# Shaping a minibinder for a Longimicrobium lipoprotein

The target is a CC0125/CC1285 family lipoprotein from Longimicrobium sp. Its site combines an exposed strand edge, a loop rich in proline, a helix bearing both kinds of charge, and a largely nonpolar patch toward the C-terminus. The 67-residue binder lays one strand along that edge and reaches the rest mainly with two helices.

Target sequence: MMRKLLILVALAGLTGCTPPLYMKSNILQSPGYADKSLGEGVWEVSFRTLAGINRDHLREVGAYYRSAELARDAGFPFFQVVRYEGWTKTRRHAGTPPEMGVPTEYLIKLTVRGVHTRDAELKCESESPAHCKTYTTAEVLRTLGPSLQQPTGEQGASTSP

Starting binder sequence: MEIEGPKKKDVMDLPPEEREEKVRKMLKRIPELAEETGHKKYYRDLYKELIQRYIQRKKLDKILDRL

Structure prediction before any mutation:
């Protein structure tokens, strides 16, 4: 009896204290993913996260994983990133150069196009074509899924001075 | 007094060579700003965060390049 109660309280406490790393953004500017169909197998996919260790990583992984979910659900074995925008929101003391602000949020927005073949033409809209690439939908889901389930700080212990 | 900065293009989203050069310049400038302003804790924390982000982004780029 007492053991079952302690387990239930512990699980509820852990669940309540550890918010999901990958969740739909459902209120104004909440962390998580958002997507908008632009029609014909094209989406705008965004991810927002609060600043912190591994949070830049989460921003990227979350956006690519959500893109793969959309492509999978729409029946596309591949998808292309045709536009990539990343930015931060910052806080700084007056007199601090703008580029030396402390990040408070990491943000990304992708334009994603589902395609049926890997060699479909890629019309890159990004300022840098290095971000424009065709991905295998299933491979993205398989490779990036475990990263979304890992708690933040897994690498903090290895970087201790 | 703290102020909220405008939305800024993220240095970590630059192509690898440009990112490395800009991060290097920022890392050189941060200790100078710490001395000039006296905000040593602020710039120490910023320095550490910048290095950690750079290392983690290189690791992520390797994963994404293989996809």
């Amino acid at each position: 009896m007492m053991r079952k109660l302690l387990i239930l309280v512990a699980l509820a406490g852990l669940t309540g204290c550890t918010p999901p790393l990958y969740m739909k953004s459902n209120i104004l500017q909440s962390p998580g993913y958002a997507d908008k169909s632009l029609g014909e197998g094209v989406w705008e996919v965004s991810f927002r996260t609060l600043a912190g260790i591994n949070r830049d990583h989460l921003r990227e992984v979350g956006a690519y994983y959500r893109s793969a979910e959309l492509a999978r659900d729409a029946g596309f074995p591949f998808f292309q990133v045709v536009r990539y925008e990343g930015w931060t929101k910052t806080r700084r003391h007056a007199g601090t150069p703008p580029e030396m602000g402390v990040p408070t949020e990491y943000l990304i927005k992708l334009t994603v196009r589902g395609v049926h073949t890997r060699d479909a033409e890629l019309k890159c809209e990004s300022e840098s074509p290095a971000h424009c690439k065709t991905y295998t939908t299933a491979e993205v889901l398989r490779t990036l899924g475990p990263s979304l389930q890992q708690p933040t700080g897994e690498q903090g212990a290895s970087t201790s001075p | 007094m703290e102020i909220e900065g405008p939305k800024k293009k993220d240095v970590m989203d630059l192509p690898p060579e440009e990112r490395e050069e800009k991060v290097r310049k920022m890392l050189k400038r941060i200790p100078e700003l710490a001395e000039e302003t006296g905000h040593k804790k602020y710039y120490r924390d910023l320095y550490k965060e910048l290095i950690q982000r750079y290392i983690q982004r290189k690791k992520l780029d390797k994963i994404l390049d293989r996809l």

All structures and binding effects here are computed predictions, not experimental measurements. Each mutant is made from the current lead, the best design so far, and compared with it. Residues belong to the binder unless identified as the target's.

## The binder's helices and paired strand

If p.Tyr43Leu + p.Leu67Phe goes into the binder, is the complex more or less stable? It is predicted to be less stable, so the starting design stays. In the second helix, Tyr43 rests against target Thr96, a contact leucine does not hold. At the binder's tail, Phe67 covers the same patch as Leu67 and adds a backbone hydrogen bond to target Arg118. Either the lost contact or the bulkier tail could be responsible.

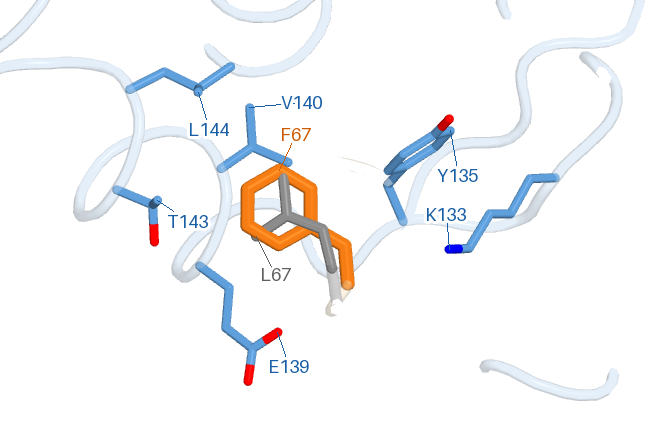
The p.Leu67Phe change, with the old side chain gray, the new one orange, and target residues including Tyr135, Val140 and Leu144 blue. Each close-up shows one of several predicted models, with close polar atoms joined by dashes; the discussion ignores those that don't recur across predictions.

Is p.Pro6Glu + p.Lys7Leu a gain or a loss for binding? A predicted gain, and this mutant becomes the current lead. In the strand, Pro6 only grazes the target, whereas Glu6 lies against target Trp87 and hydrogen-bonds to it. Leu7 trades lysine's contact with that tryptophan for target Thr90, Pro98 and Glu99, and takes over from Lys8 in pairing with the backbone of target Thr88. Proline lacks a backbone NH, so removing it may help the strand settle, though neither change is tested alone.

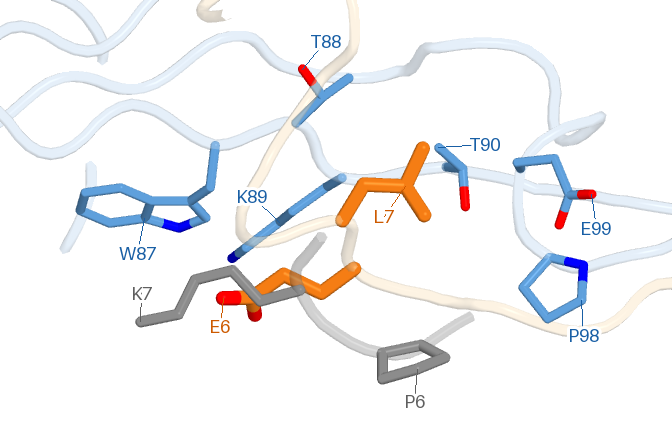
The p.Pro6Glu + p.Lys7Leu changes beside target Trp87, Thr88, Thr90 and Pro98, with the old binder laid onto the new pose.

Any binding penalty or bonus from p.Ile3Glu + p.Leu27Phe + p.Glu35Arg? A penalty is predicted. Ile3 pairs with the backbone of target Arg92 and nestles against target Arg92 and Ala94. Glu3 exchanges all this for a salt bridge to the arginine, apparently a poor trade. Positions 27 and 35 make no lasting target contact before or after, but could affect the first helix itself.

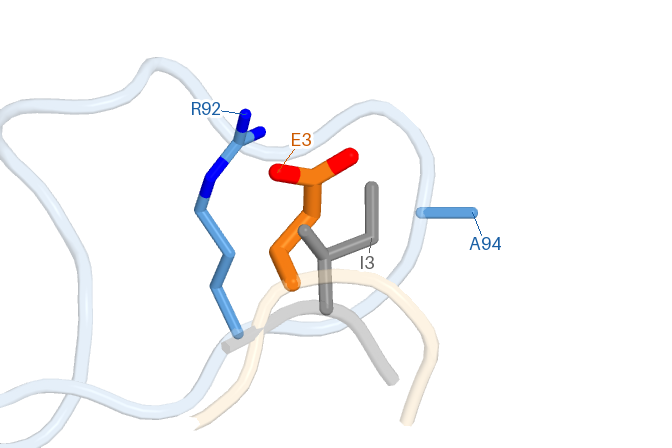
The p.Ile3Glu change beside target Arg92 and Ala94.

Where does p.Leu7Ser + p.Leu33Ile stand relative to the current lead? Behind it in predicted binding. Ser7 keeps the backbone pairing with target Thr88 but loses leucine's packing, probably because it is too short. In the first helix, Ile33 meets target Pro97 and Met100 as Leu33 does, although its branching near the backbone may suit a helix less well.

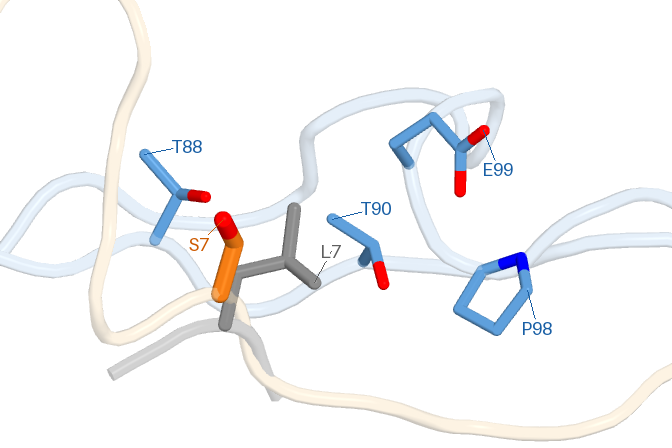
The p.Leu7Ser change with target Thr88, Thr90, Pro98 and Glu99.

## The two ends of the binder

What is p.Glu2Trp + p.Leu60His + p.Leu67Arg likely to do to binding? It is expected to diminish it. Trp2 lies along target Arg91, Arg92 and His93 but forfeits the salt bridge to the first of these. His60, late in the second helix, keeps leucine's neighbours and gains contacts. Arg67 leaves the patch of target Tyr135, Glu139, Val140, Thr143 and Leu144 for target Arg118. Uncovering that surface while bringing positive charges together is a plausible cost.

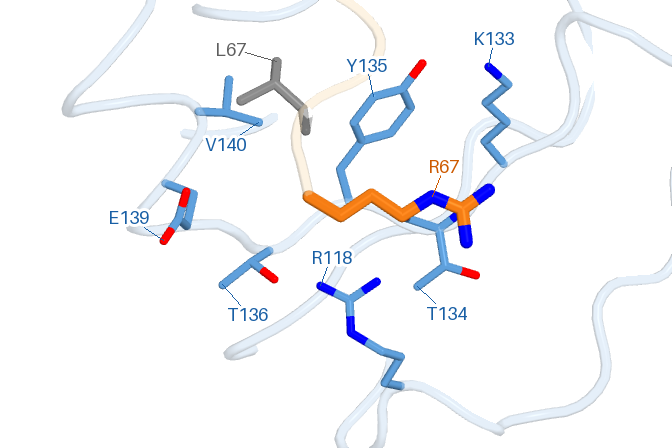
The p.Leu67Arg change near target Arg118, Tyr135, Glu139 and Val140.

Which verdict describes the predicted binding consequence of p.Gly5Val + p.Lys41Glu + p.Leu60Phe? Decline. Val5 touches target Lys89 but loses glycine's backbone pairing with target Thr90, and the bonds from Met1 to target Ala94 and from Glu2 to target Arg91 also go. Position 41 stays off the interface, while Phe60 adds target Val61 to leucine's contacts. The pattern suggests a displaced strand, without isolating its cause.

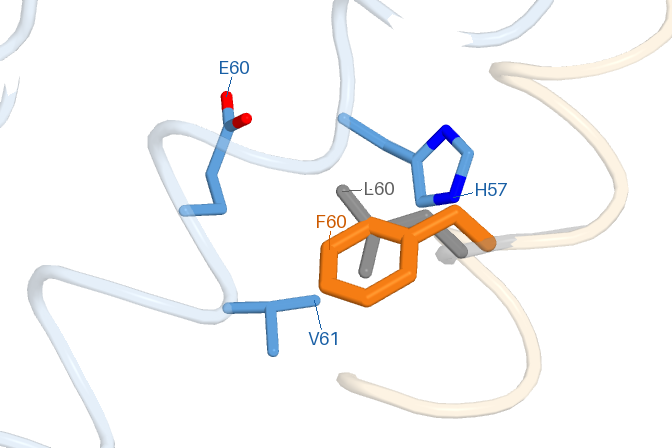
The p.Leu60Phe change beside target His57, Glu60 and Val61.

## The target's strand edge and adjoining loop

With p.Leu7Lys + p.His39Tyr in the binder, is the complex more or less stable? About equally stable in the prediction, so neither change is kept. Lys7 returns to target Trp87, giving up leucine's packing and backbone bond. In the loop between the helices, Tyr39 retains histidine's contact with target His93 and also reaches target Thr96. The effects may cancel, or both may be small.

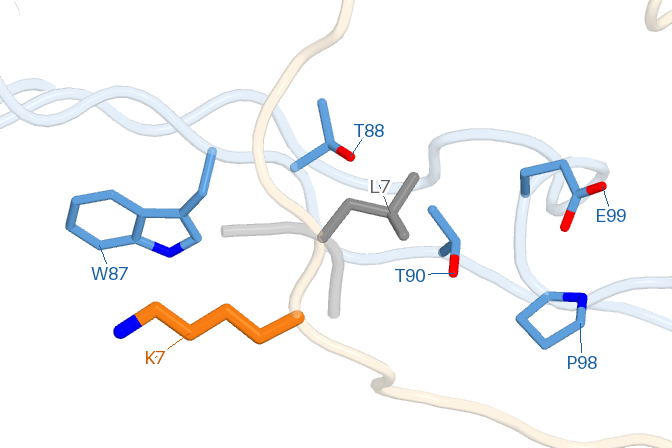
The p.Leu7Lys change with target Trp87, Thr88, Thr90, Pro98 and Glu99.

Would you call p.Ile3Ala + p.Leu46Ser a gain or a loss for binding? A large loss, as modelled. Ala3 preserves the backbone pairing but no longer packs against target Arg92 and Ala94. In the second helix, Leu46 sits on target Met100 and Val102, whereas Ser46 scarcely reaches the methionine. Stripping nonpolar bulk from two places at once probably explains the size of the drop.

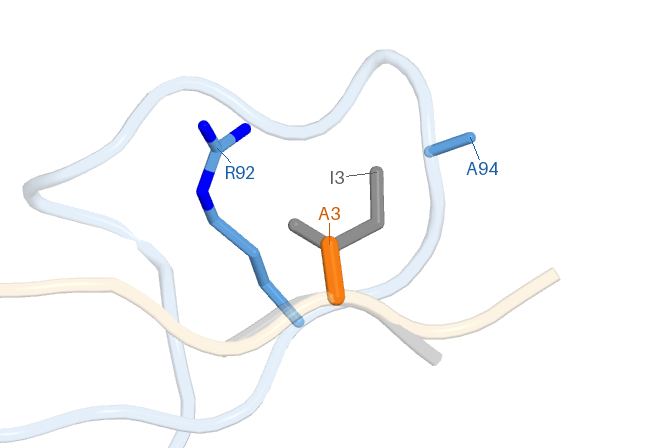
The p.Ile3Ala change beside target Arg92 and Ala94.

Does p.Tyr42Trp + p.Leu60His + p.Leu67Glu bring a binding penalty or a bonus? A computed penalty. Tyr42 hydrogen-bonds to the target backbone at Arg91, Met100 and Val102; tryptophan still packs in this area but has no hydroxyl and makes none of those bonds. His60 bonds to the backbone of target His57 and trades target Glu60 for Val61. Glu67 loses steady contact altogether, again suggesting that the tail's patch disfavors charge.

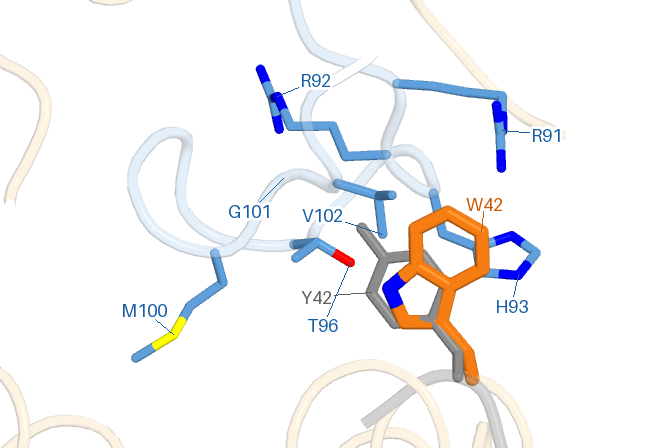
The p.Tyr42Trp change among target Arg91, His93, Met100 and Val102.

Where does p.Glu4Ser + p.Gln56Trp place against the current lead? Level with it in predicted binding, and the lead stays. Glu4 only brushes target Thr90, while Ser4 touches target Arg91. In the second helix, Trp56 swaps glutamine's hydrogen bond to target Asn54 for packing against target His57. Strand contacts also reshuffle, with no evident net benefit.

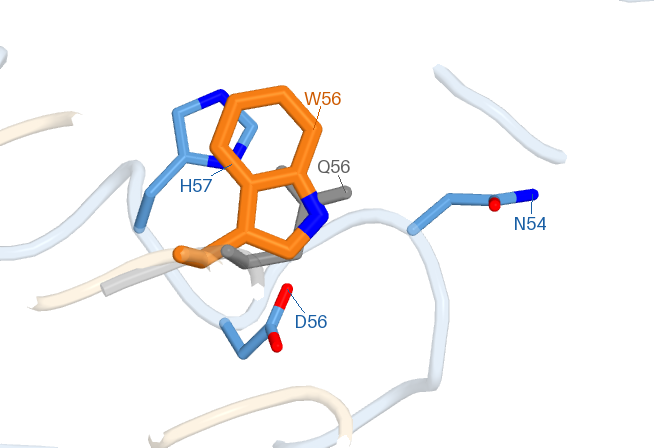
The p.Gln56Trp change near target Asn54, Asp56 and His57.

What is p.Lys9Tyr + p.Tyr43Asn likely to do to binding? Essentially nothing, by prediction, so the mutant is set aside. Just past the strand, Lys9 hardly engages the target, but Tyr9 lies against target Glu85 and Gly86, pairs with the latter's backbone and hydrogen-bonds to target Glu127. Asn43 loses tyrosine's hold on target Thr96, so one change may pay for the other.

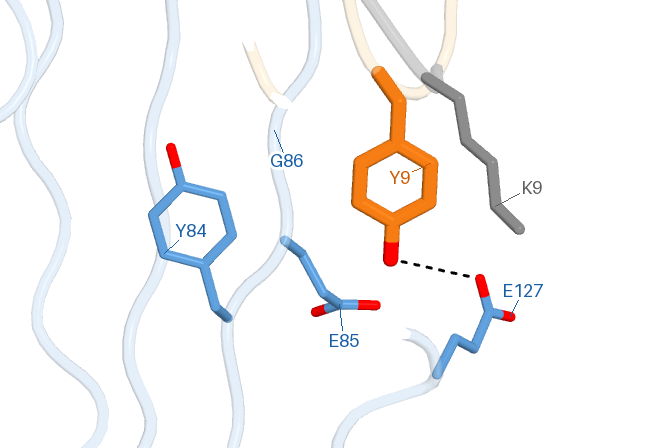
The p.Lys9Tyr change with target Tyr84, Glu85, Gly86 and Glu127.

## Facing the target's charged helix

What is the predicted binding consequence of p.Ile3Val + p.Glu6Val + p.Arg53Tyr? Decline. Val3 keeps its backbone bond but loses isoleucine's packing, and Val6 lets go of target Trp87. Tyr53 touches target Arg59 and Tyr106, but lacks arginine's salt bridge to target Asp56 and hydrogen bond to target Tyr106. Each change gives something up, so the blame cannot be assigned to one.

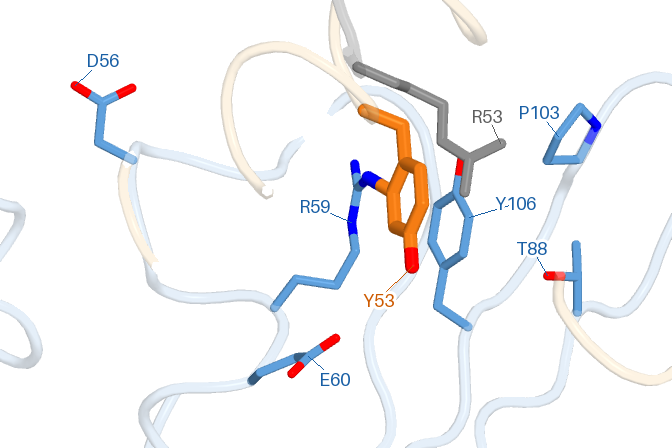
The p.Arg53Tyr change among target Asp56, Arg59, Pro103 and Tyr106.

If the binder takes on p.Met12Phe + p.Glu49Tyr + p.Arg57Gln, is the complex more or less stable? More stable, as modelled, and this mutant becomes the current lead. Tyr49 keeps glutamate's contact with target Pro103, reaches target Ile53, and hydrogen-bonds to target Asp56 and Tyr106. A ring tipped with a hydroxyl seems well matched to that mixed surface.

Gln57 gives up salt bridges to target Asp56 and Glu60, but hydrogen-bonds to the latter and removes a positive charge from beside target Arg59. Phe12 makes a backbone hydrogen bond to that arginine, where Met12 only skims target Asp56. The three changes share the credit.

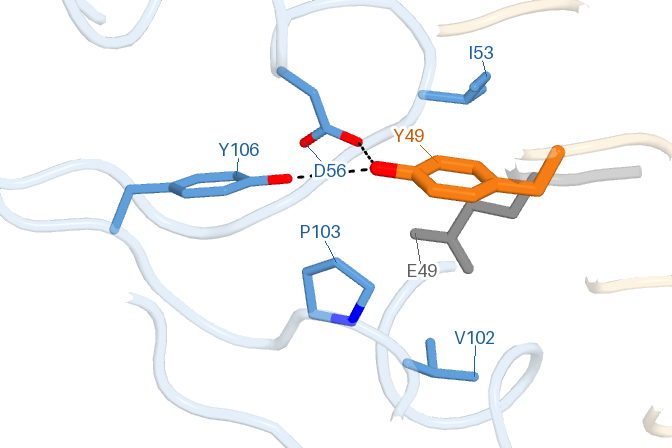
The p.Glu49Tyr change among target Ile53, Asp56, Pro103 and Tyr106.

Does binding gain or lose from p.Tyr49Glu + p.Gln52Lys + p.Gln57Arg? It is predicted to lose. Glu49 gives up tyrosine's hydrogen bonds and most of its packing, Lys52 drops glutamine's contact with target Ile53, and Arg57 regains a salt bridge to target Glu60 while again approaching target Arg59. Two of these changes are reversals, which supports the value of Tyr49 and Gln57 together, though Lys52 clouds the comparison.

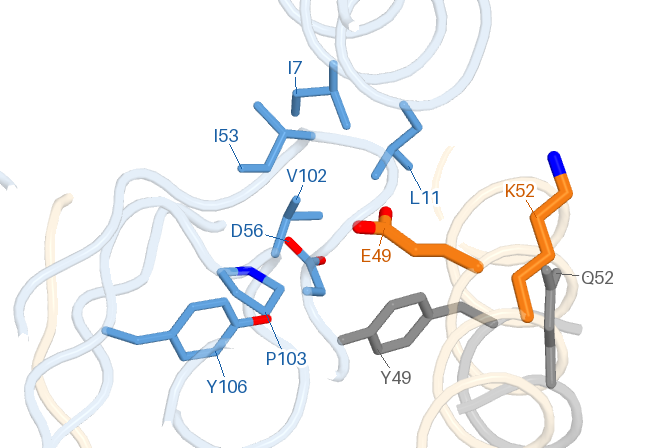
The p.Tyr49Glu + p.Gln52Lys changes near target Ile53, Asp56, Pro103 and Tyr106.

Any penalty or bonus for binding from p.Phe12Tyr + p.Leu60Ile? A penalty is expected. Tyr12 leans on target Arg59 but loses the backbone hydrogen bond to it. Ile60 touches target His57 in place of leucine's partners, target Glu60 and Val61. Far along the chain, Leu7 loses its pairing with target Thr88, so these modest changes may shift how the whole binder sits.

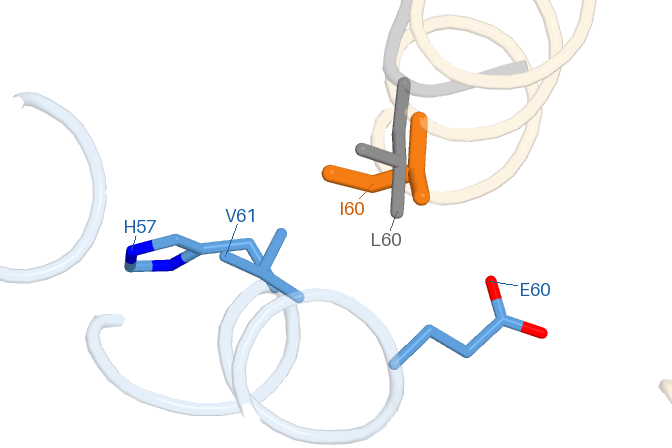
The p.Leu60Ile change beside target His57, Glu60 and Val61.

Where does p.Glu4Gln + p.Tyr49Phe + p.Arg53Glu stand relative to the current lead? Far behind in predicted binding. Gln4 loses the salt bridge that Glu4 now makes with target Arg91. Phe49, lacking a hydroxyl, cannot hydrogen-bond to target Asp56 and Tyr106. Glu53 bonds to that tyrosine, but loses arginine's bond to the backbone of target Asp56 and sets a negative charge beside it. Repulsion probably compounds the missing bonds.

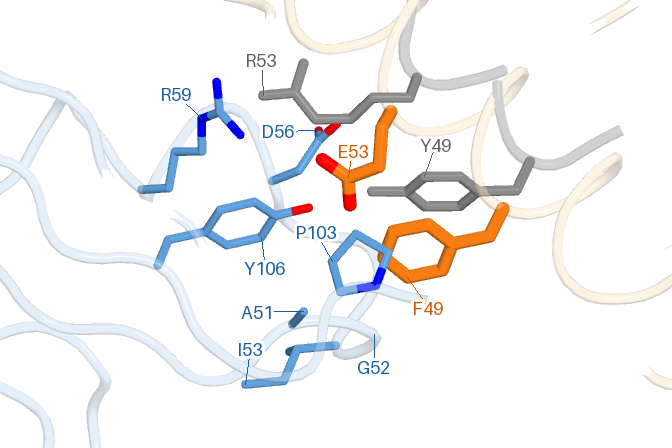
The p.Tyr49Phe + p.Arg53Glu changes among target Gly52, Asp56, Pro103 and Tyr106.

What is p.Leu46Val + p.Arg53Glu likely to do to binding? It is predicted to diminish it greatly. Val46 still touches target Met100. Glu53 leaves arginine's partners, target Asp56 and His57, for a salt bridge with target Arg59 and a hydrogen bond to target Tyr106, while Phe12 loses its bond to that arginine. These contacts do not fully explain so large a drop.

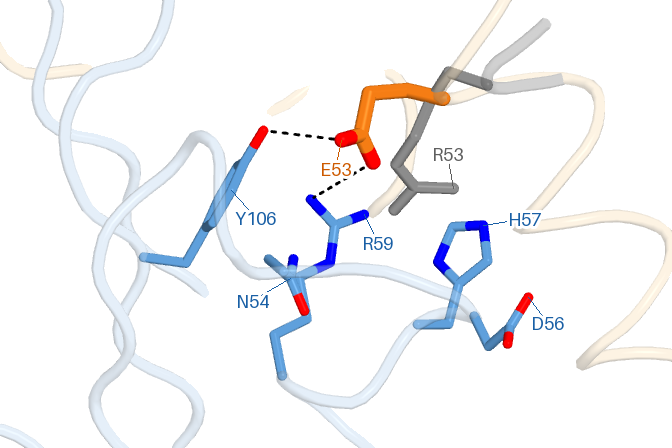
The p.Arg53Glu change near target Asp56, His57, Arg59 and Tyr106.

## The interface as a whole

The best design carries p.Pro6Glu + p.Lys7Leu + p.Met12Phe + p.Glu49Tyr + p.Arg57Gln. It is predicted to bind far better than the start, with a confidently modelled interface.

Final binder sequence: MEIEGELKKDVFDLPPEEREEKVRKMLKRIPELAEETGHKKYYRDLYKYLIQRYIQQKKLDKILDRL

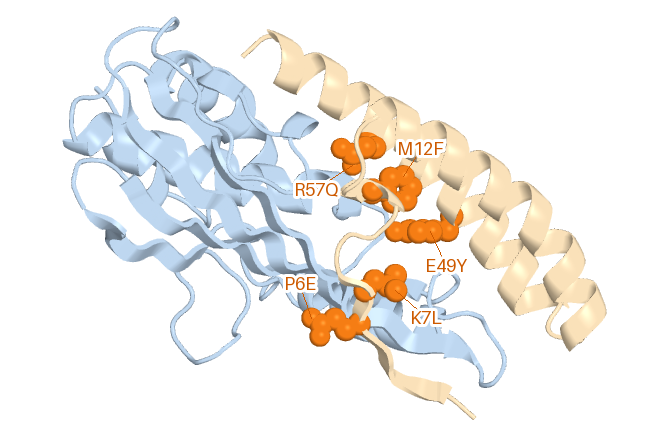
The whole final complex, with the target pale blue, the binder pale orange, and side chains that differ from the start as orange spheres.

Because every mutant combines changes, preferences at single positions are inferences. Along the target's strand edge, the predictions favor backbone pairing, with Ile3 and Leu7 supplying packing, glycine at position 5, and Glu6 against target Trp87. At the target's adjoining loop, they favor Tyr42 with its hydroxyl and a nonpolar cluster of Met26, Ile30, Leu33 and Leu46 around target Met100.

Opposite the charged helix, they favor tyrosine at 49 for both packing and hydrogen bonding, arginine at 53, neutral glutamine at 57 and leucine at 60, with Leu67 covering the patch around target Val140. They disfavor shrinking Ile3 or Leu46, placing an acid at 53, and putting either charge at 67.